The target is a sulfurtransferase TusA family protein from a Desulfurococcaceae archaeon.

Target sequence: MVSEQVFDLRLNRIGGCTGDPVLRLLTLINEGLGDFKIIAQEKVLPPEVLQAILKKKGYRMEILGEEEGDALLIRIYK

Starting nanobody, numbered sequentially along the chain: QVQLVESGGGLVQPGRSLRLSCAASGYTVSSYRSAWYRQAPGKQRELVASIFPGGFPYYADSVKGRFTISRDNGKNTVYLQMNSLKPEDTAVYYCNVGGGKYWGQGTQVTVSS

A model of the two together, with the target as the first chain:
Amino acid sequence: MVSEQVFDLRLNRIGGCTGDPVLRLLTLINEGLGDFKIIAQEKVLPPEVLQAILKKKGYRMEILGEEEGDALLIRIYK
Amino acid sequence: QVQLVESGGGLVQPGRSLRLSCAASGYTVSSYRSAWYRQAPGKQRELVASIFPGGFPYYADSVKGRFTISRDNGKNTVYLQMNSLKPEDTAVYYCNVGGGKYWGQGTQVTVSS
Repeated sequence: MVSEQVFDLRLNRIGGCTGDPVLRLLTLINEGLGDFKIIAQEKVLPPEVLQAILKKKGYRMEILGEEEGDALLIRIYK
Repeated sequence: QVQLVESGGGLVQPGRSLRLSCAASGYTVSSYRSAWYRQAPGKQRELVASIFPGGFPYYADSVKGRFTISRDNGKNTVYLQMNSLKPEDTAVYYCNVGGGKYWGQGTQVTVSS
């Protein structure tokens, strides 16, 4: 699908049902999204952990900028 | 009060190197991510490199293999080693620390014959 979606994975922004951004990220990947963006807090989803997960799944990441709450806007793509 | 002093910019020929420094006071650079951004005339500011509290580096594709970000915690300073400079690297370079909160005044890098 060609729609670029931004998924906000900051704590208190996940809808209150989960506090684990890694599980939400894995769900997005398992849904087969090929090029999408996330907003993630570096203290909660460290970039080195994110990069390791993405590498195992065949994805790359591009840090696009910063967001409120000590967060990063990150593009995830194949 | 946080103060940032950027230095190391200048005019150099293509293929040469420069080392940028960002010395911080009133703030511990190792506690949050630090970054270098750049802005060429008429263009949007873009991220060049980041270094995270644990020392993990991130680089924009345009500079991978040529630039190296580093940190000296004893001197409370962030560096950008810029090798194999190209005319496309010409820009004002800004130090950004404190997880995005603090910006330096910028240092000009000009790569030209």

All structures and effects on binding here are a prediction model's presumably reasonable guesses, and none has been measured.

The first variant combines p.Phe56Ser in the binder's CDR2 with p.Gly100Ser in CDR3, and it is a poorer predicted binder than its parent, the starting design. Binder Phe56 lies against Pro47, Glu48 and Gln51 on a target helix, whereas Gly100 only grazes target Glu66. The variant cannot be placed reliably on the target. Losing the aromatic ring is the likelier cause, although the two swaps are not separated.

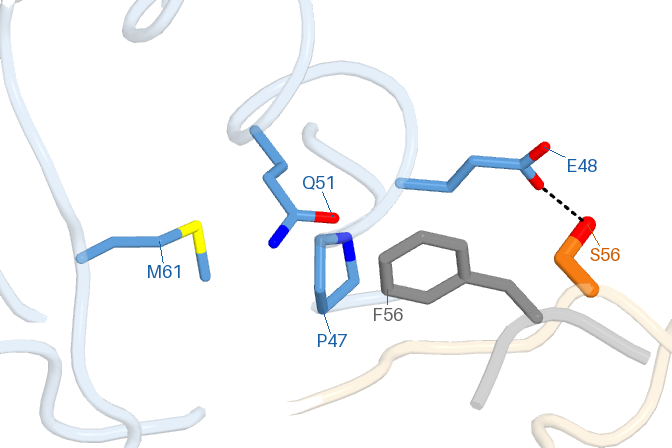
The p.Phe56Ser swap beside target Pro47, Glu48, Gln51 and Met61, with the old side chain gray, the new one orange and target residues blue. Here and below, any dashes link polar atoms that lie close in one sampled model; the text goes by what most predictions agree on, which may be fewer bonds.

With p.Arg33Lys in CDR1 and p.Gly100Lys in CDR3, predicted affinity is lower. The parent's Arg33 forms salt bridges with target Glu42 and Glu66 and rests against target Leu72; the variant's binding geometry is uncertain. Lysine keeps the charge but may span the two carboxylates less well than arginine's broad guanidinium group. The added side chain at position 100 could also be responsible.

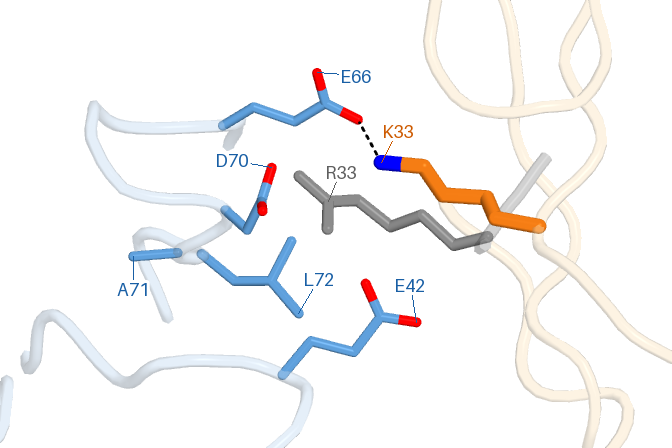
The p.Arg33Lys swap among target Glu42, Glu66, Asp70, Ala71 and Leu72.

The CDR2 pair p.Phe52Asn and p.Phe56Leu is disfavored by the calculation. Binder Phe52 sits against target Glu42, Pro47, Ile63 and Leu72, a largely nonpolar patch next to the helix that Phe56 covers. No dependable arrangement emerges for the variant, plausibly because a polar amide and a smaller aliphatic group cannot replace the two rings.

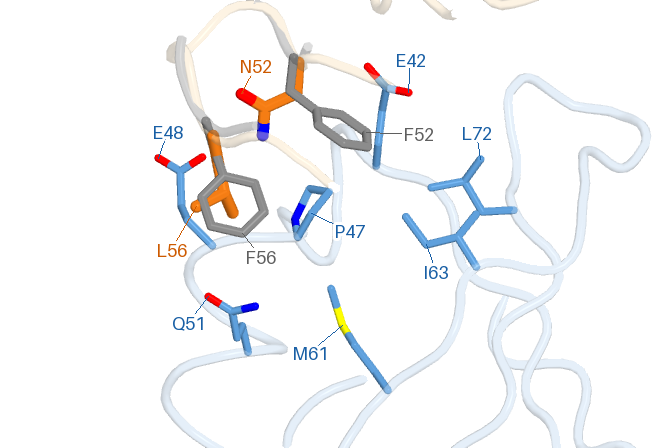
The p.Phe52Asn and p.Phe56Leu swaps, laid onto the parent's pose, with target residues including Pro47, Gln51, Ile63 and Leu72.

The CDR2 swap p.Gly54Ser gives a better predicted binder. Glycine makes no lasting contact here, while serine hydrogen-bonds to Glu48 on the target helix. A small hydroxyl group is a natural partner for a carboxylate, and this added bond probably explains the gain. The variant becomes the parent.

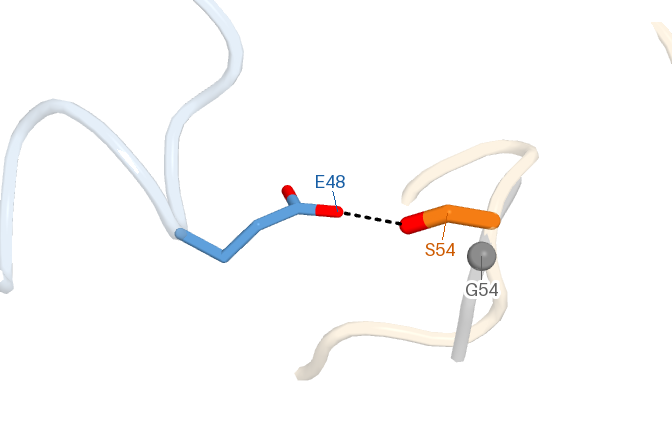
The p.Gly54Ser swap next to target Glu48.

In CDR3, p.Gly98Ser is predicted to destabilize the complex. Neither residue touches the target consistently, but elsewhere binder Arg33 loses its contact with target Leu72, and binder Tyr37 loses its hydrogen bond to target Glu66. The effect therefore looks indirect, perhaps a change in loop shape when the flexible glycine is replaced. The parent is retained.

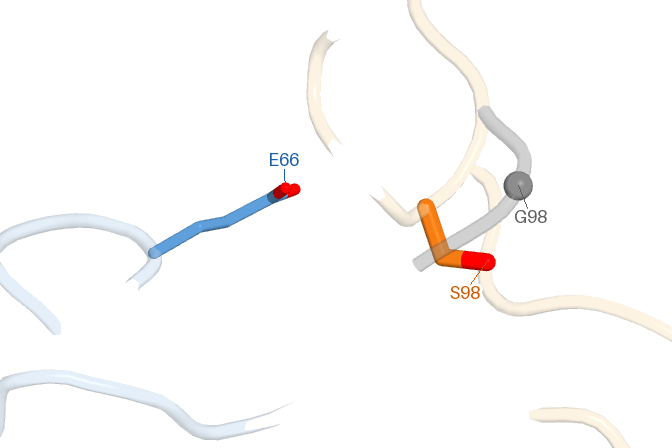
The p.Gly98Ser swap with target Glu66.

Combining p.Ser34Asn in CDR1 with p.Tyr58Ala in CDR2 raises predicted affinity. Position 34 has no persistent target contact before or after. Binder Tyr58 lies along the target strand at Met61, Glu62 and Ile63 and hydrogen-bonds to the Ile63 backbone, whereas alanine keeps only the packing against Ile63.

The surrounding contacts rearrange. Binder Leu47 now reaches target Leu64, and binder Asp61 trades a salt bridge with target Arg60 for a hydrogen bond from its backbone to target Glu62. Binder Arg33 shifts its packing from target Glu42 to Glu66, and binder Tyr37 loses its bond to that same Glu66. Removing the bulky tyrosine may let the nanobody settle differently against the strand, but neither swap can be credited alone. Both are carried forward.

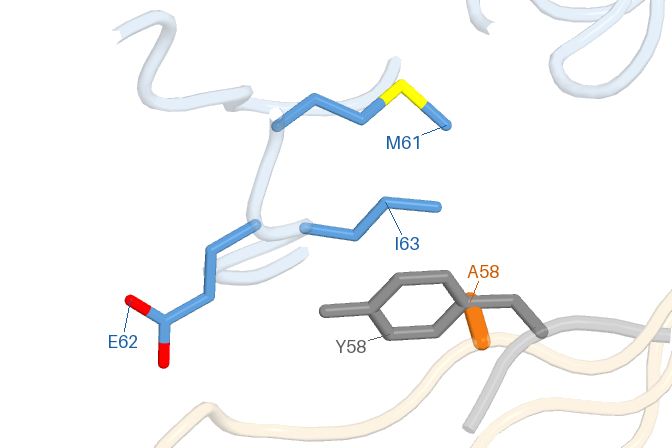
The p.Tyr58Ala swap alongside target Met61, Glu62 and Ile63.

With p.Pro57Ile in CDR2, predicted affinity is essentially unchanged. Neither side chain engages the target steadily, which suggests that this position has some freedom even though it adjoins Phe56. The parent keeps its proline.

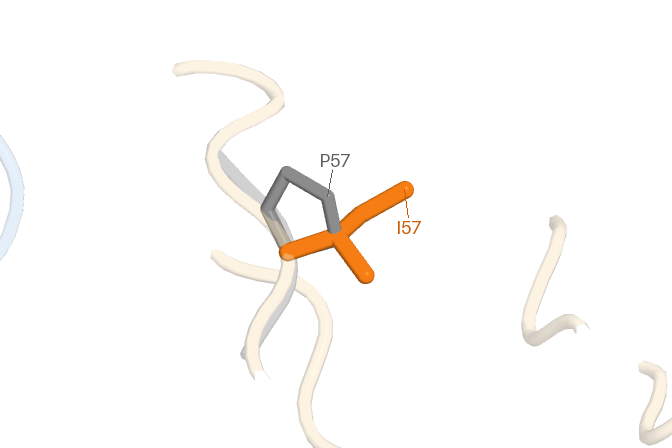
The p.Pro57Ile swap, with no target residue near enough to be drawn.

On its own, p.Phe56Leu makes a much poorer predicted binder. In this parent the ring covers target Pro47, Glu48, Gln51 and Met61, and with leucine the model finds no convincing way to seat the nanobody. Hydrophobicity alone thus seems insufficient. The broad, flat face of phenylalanine probably matters, particularly against the ring of a proline.

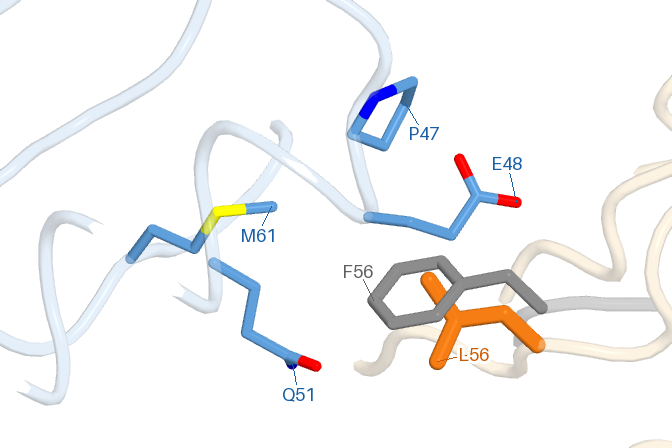
The p.Phe56Leu swap facing target Pro47, Glu48, Gln51 and Met61.

The CDR3 swap p.Gly99Asp is strongly disfavored by the calculation. Binder Gly99 brushes target Glu66 and Asp70, both acidic. The variant's contacts cannot be assigned with confidence, but a new carboxylate here would be expected to repel those neighbors. The loop may also need the small size or backbone freedom of glycine.

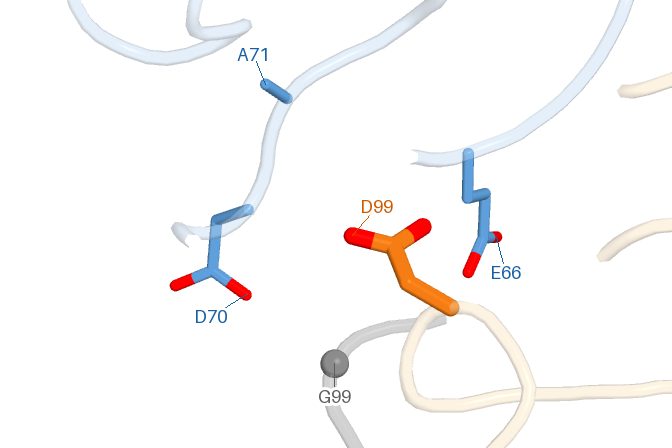
The p.Gly99Asp swap, laid onto the parent's pose, near target Glu66, Asp70 and Ala71.

For p.Phe56Lys, predicted affinity is far lower. The swap removes the ring that covers target Pro47, Glu48, Gln51 and Met61, and the modelled complex becomes ill defined. Although lysine could in principle pair with target Glu48, a flexible charged chain is apparently a poor substitute for aromatic packing.

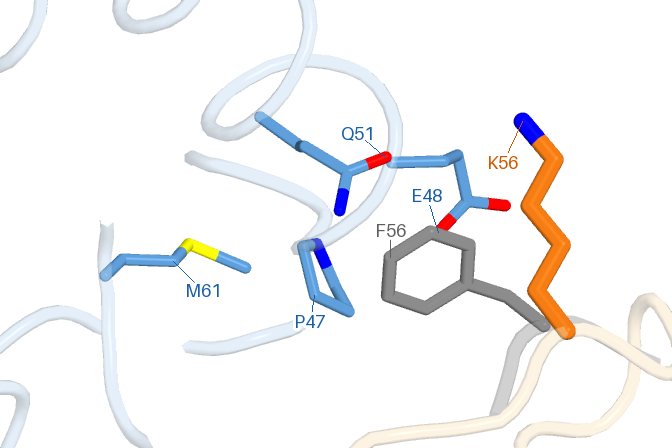
The p.Phe56Lys swap, laid onto the parent's pose, with target Pro47, Glu48, Gln51 and Met61.

The single swap p.Phe52Val is predicted to destabilize the complex greatly. Binder Phe52 spans target Glu42, Pro47, Ile63 and Leu72, and the valine variant has no trustworthy placement. Valine is nonpolar but short and branched close to the backbone, so it probably cannot reach across this patch. Here the cost of changing Phe52 appears with Phe56 intact.

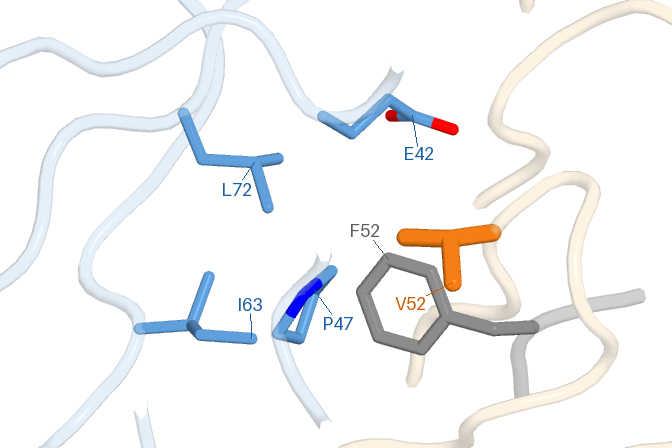
The p.Phe52Val swap amid target Glu42, Pro47, Ile63 and Leu72.

The variant carrying p.Ser54Tyr is a far poorer predicted binder. Serine hydrogen-bonds to target Glu48, whereas tyrosine makes only glancing contact with it. Both have a hydroxyl, but tyrosine holds it much farther out on a bulky ring. Taken with the earlier glycine comparison, this suggests that the site suits a short hydrogen-bond donor.

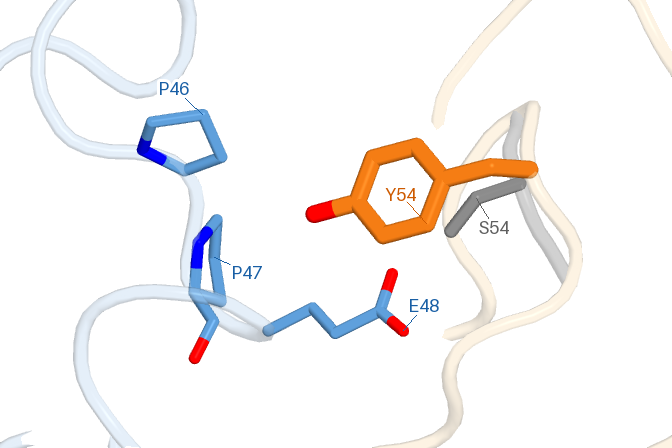
The p.Ser54Tyr swap beside target Pro46, Pro47 and Glu48.

Together, p.Phe52Ser and p.Ala58Leu lower predicted affinity sharply. In the parent both positions touch target Ile63, and Phe52 also meets target Glu42, Pro47 and Leu72. Where the variant sits is unresolved. Given the valine result, loss of the ring could be explanation enough, so little can be concluded about leucine at position 58.

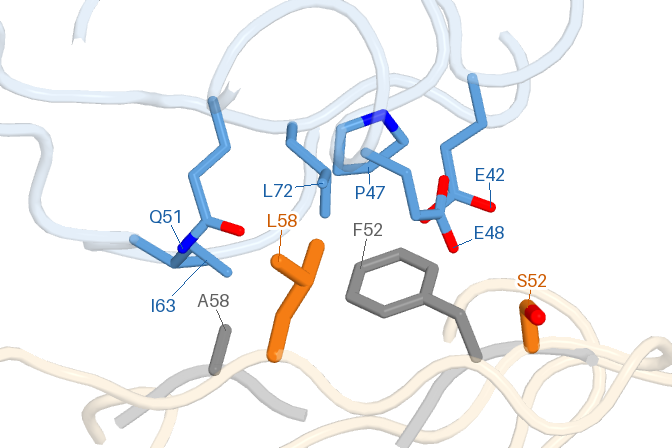
The p.Phe52Ser and p.Ala58Leu swaps with target residues including Glu42, Pro47, Ile63 and Leu72.

Applied to the current parent, p.Gly98Ser is favored by the calculation. Like glycine, the serine only skims target Glu66, but the backbone of neighboring binder Gly99 gains a hydrogen bond to that residue. Serine may hold the loop in a shape that presents this backbone group. The same swap is disfavored in the parent lacking Asn34 and Ala58, so its value depends on the surrounding sequence. This variant becomes the parent.

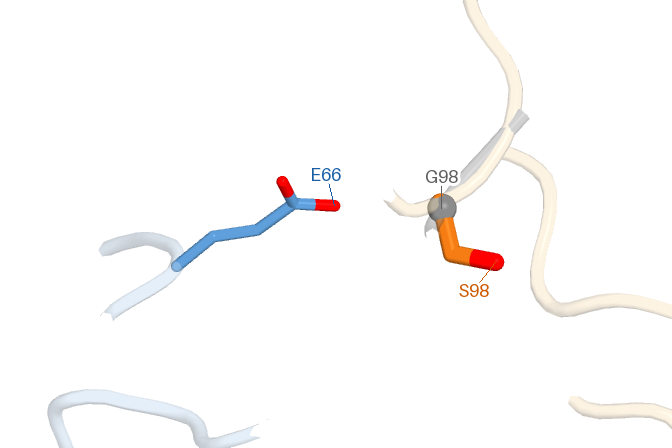
The p.Gly98Ser swap shown near target Glu66.

The CDR2 combination of p.Phe56Met and p.Tyr59Lys yields a much poorer predicted binder. The parent's Phe56 rests on target Pro47, Glu48 and Gln51, while Tyr59 scarcely meets target Glu62. The variant's interface is too uncertain to describe. The result agrees with a need for the ring at position 56, though the lysine may contribute.

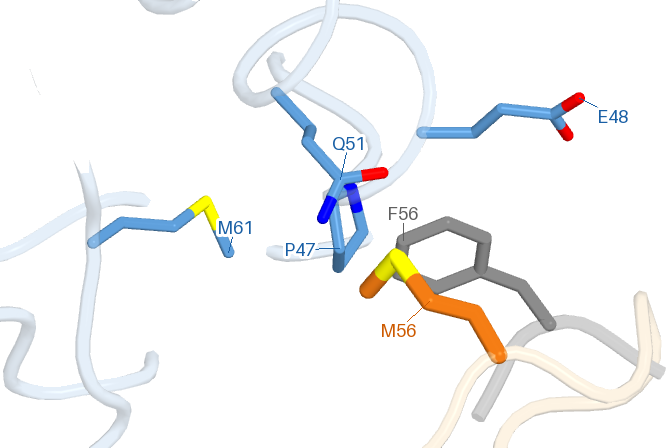
The p.Phe56Met swap opposite target Pro47, Glu48, Gln51 and Met61.

In CDR3, p.Ser98Leu is predicted to destabilize the complex. Serine's light contact with target Glu66 disappears, as does the hydrogen bond from the binder's Gly99 backbone to Glu66. Leucine makes no steady contact in return, and its bulk may disturb the loop shape that serine supports in this background. Ser98 stays.

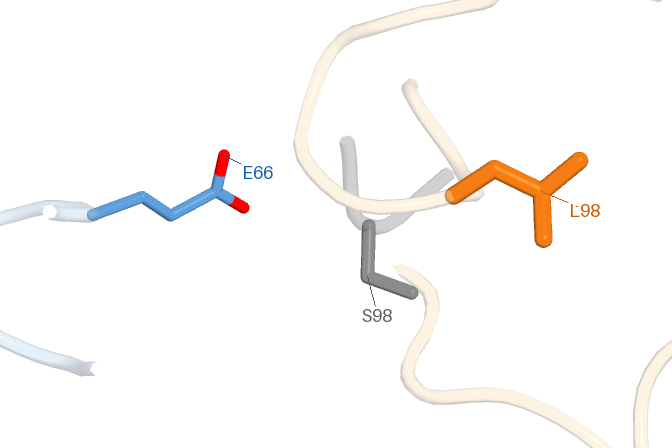
The p.Ser98Leu swap with target Glu66.

The best design overall carries p.Ser34Asn, p.Gly54Ser, p.Tyr58Ala and p.Gly98Ser. It is a far better predicted binder than the starting nanobody, and its interface is modelled with confidence.

Final sequence: QVQLVESGGGLVQPGRSLRLSCAASGYTVSSYRNAWYRQAPGKQRELVASIFPSGFPAYADSVKGRFTISRDNGKNTVYLQMNSLKPEDTAVYYCNVSGGKYWGQGTQVTVSS

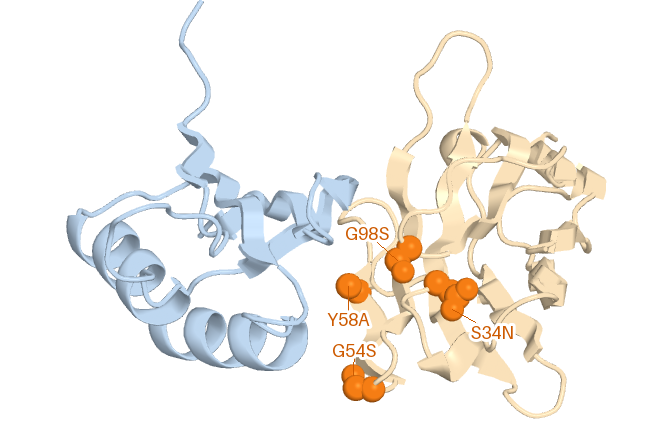
The whole final complex, with the target pale blue, the binder pale orange and the side chains that differ from the start as orange spheres.

Against this target, the predictions favor an aromatic core in CDR2: binder Phe52 on the target patch around Pro47, Ile63 and Leu72, and binder Phe56 on the target helix at Pro47, Glu48 and Gln51. Around that core, they favor partners for the target's acidic side chains. Binder Arg33 bridges Glu42 and Glu66, the short hydroxyl side chain of binder Ser54 bonds to Glu48, and the backbone of binder Gly99 bonds to Glu66.

Along the target strand, a small Ala58 is favored together with Asn34, and Ser98 helps in the background containing that pair. The binder's framework completes the modelled interface, with Leu47 against target Ile63 and Leu64, and Lys64 bonded to the backbone of target Met61. Binder Asp61 hydrogen-bonds to target Glu62 and Tyr77, although its charge lies close to the like charge of Glu62.

The predictions argue against replacing either phenylalanine with a nonaromatic side chain, even a hydrophobic one. They also disfavor bulky residues at binder positions 54 and 98, and a negative charge at binder position 99, beside the target's Glu66 and Asp70.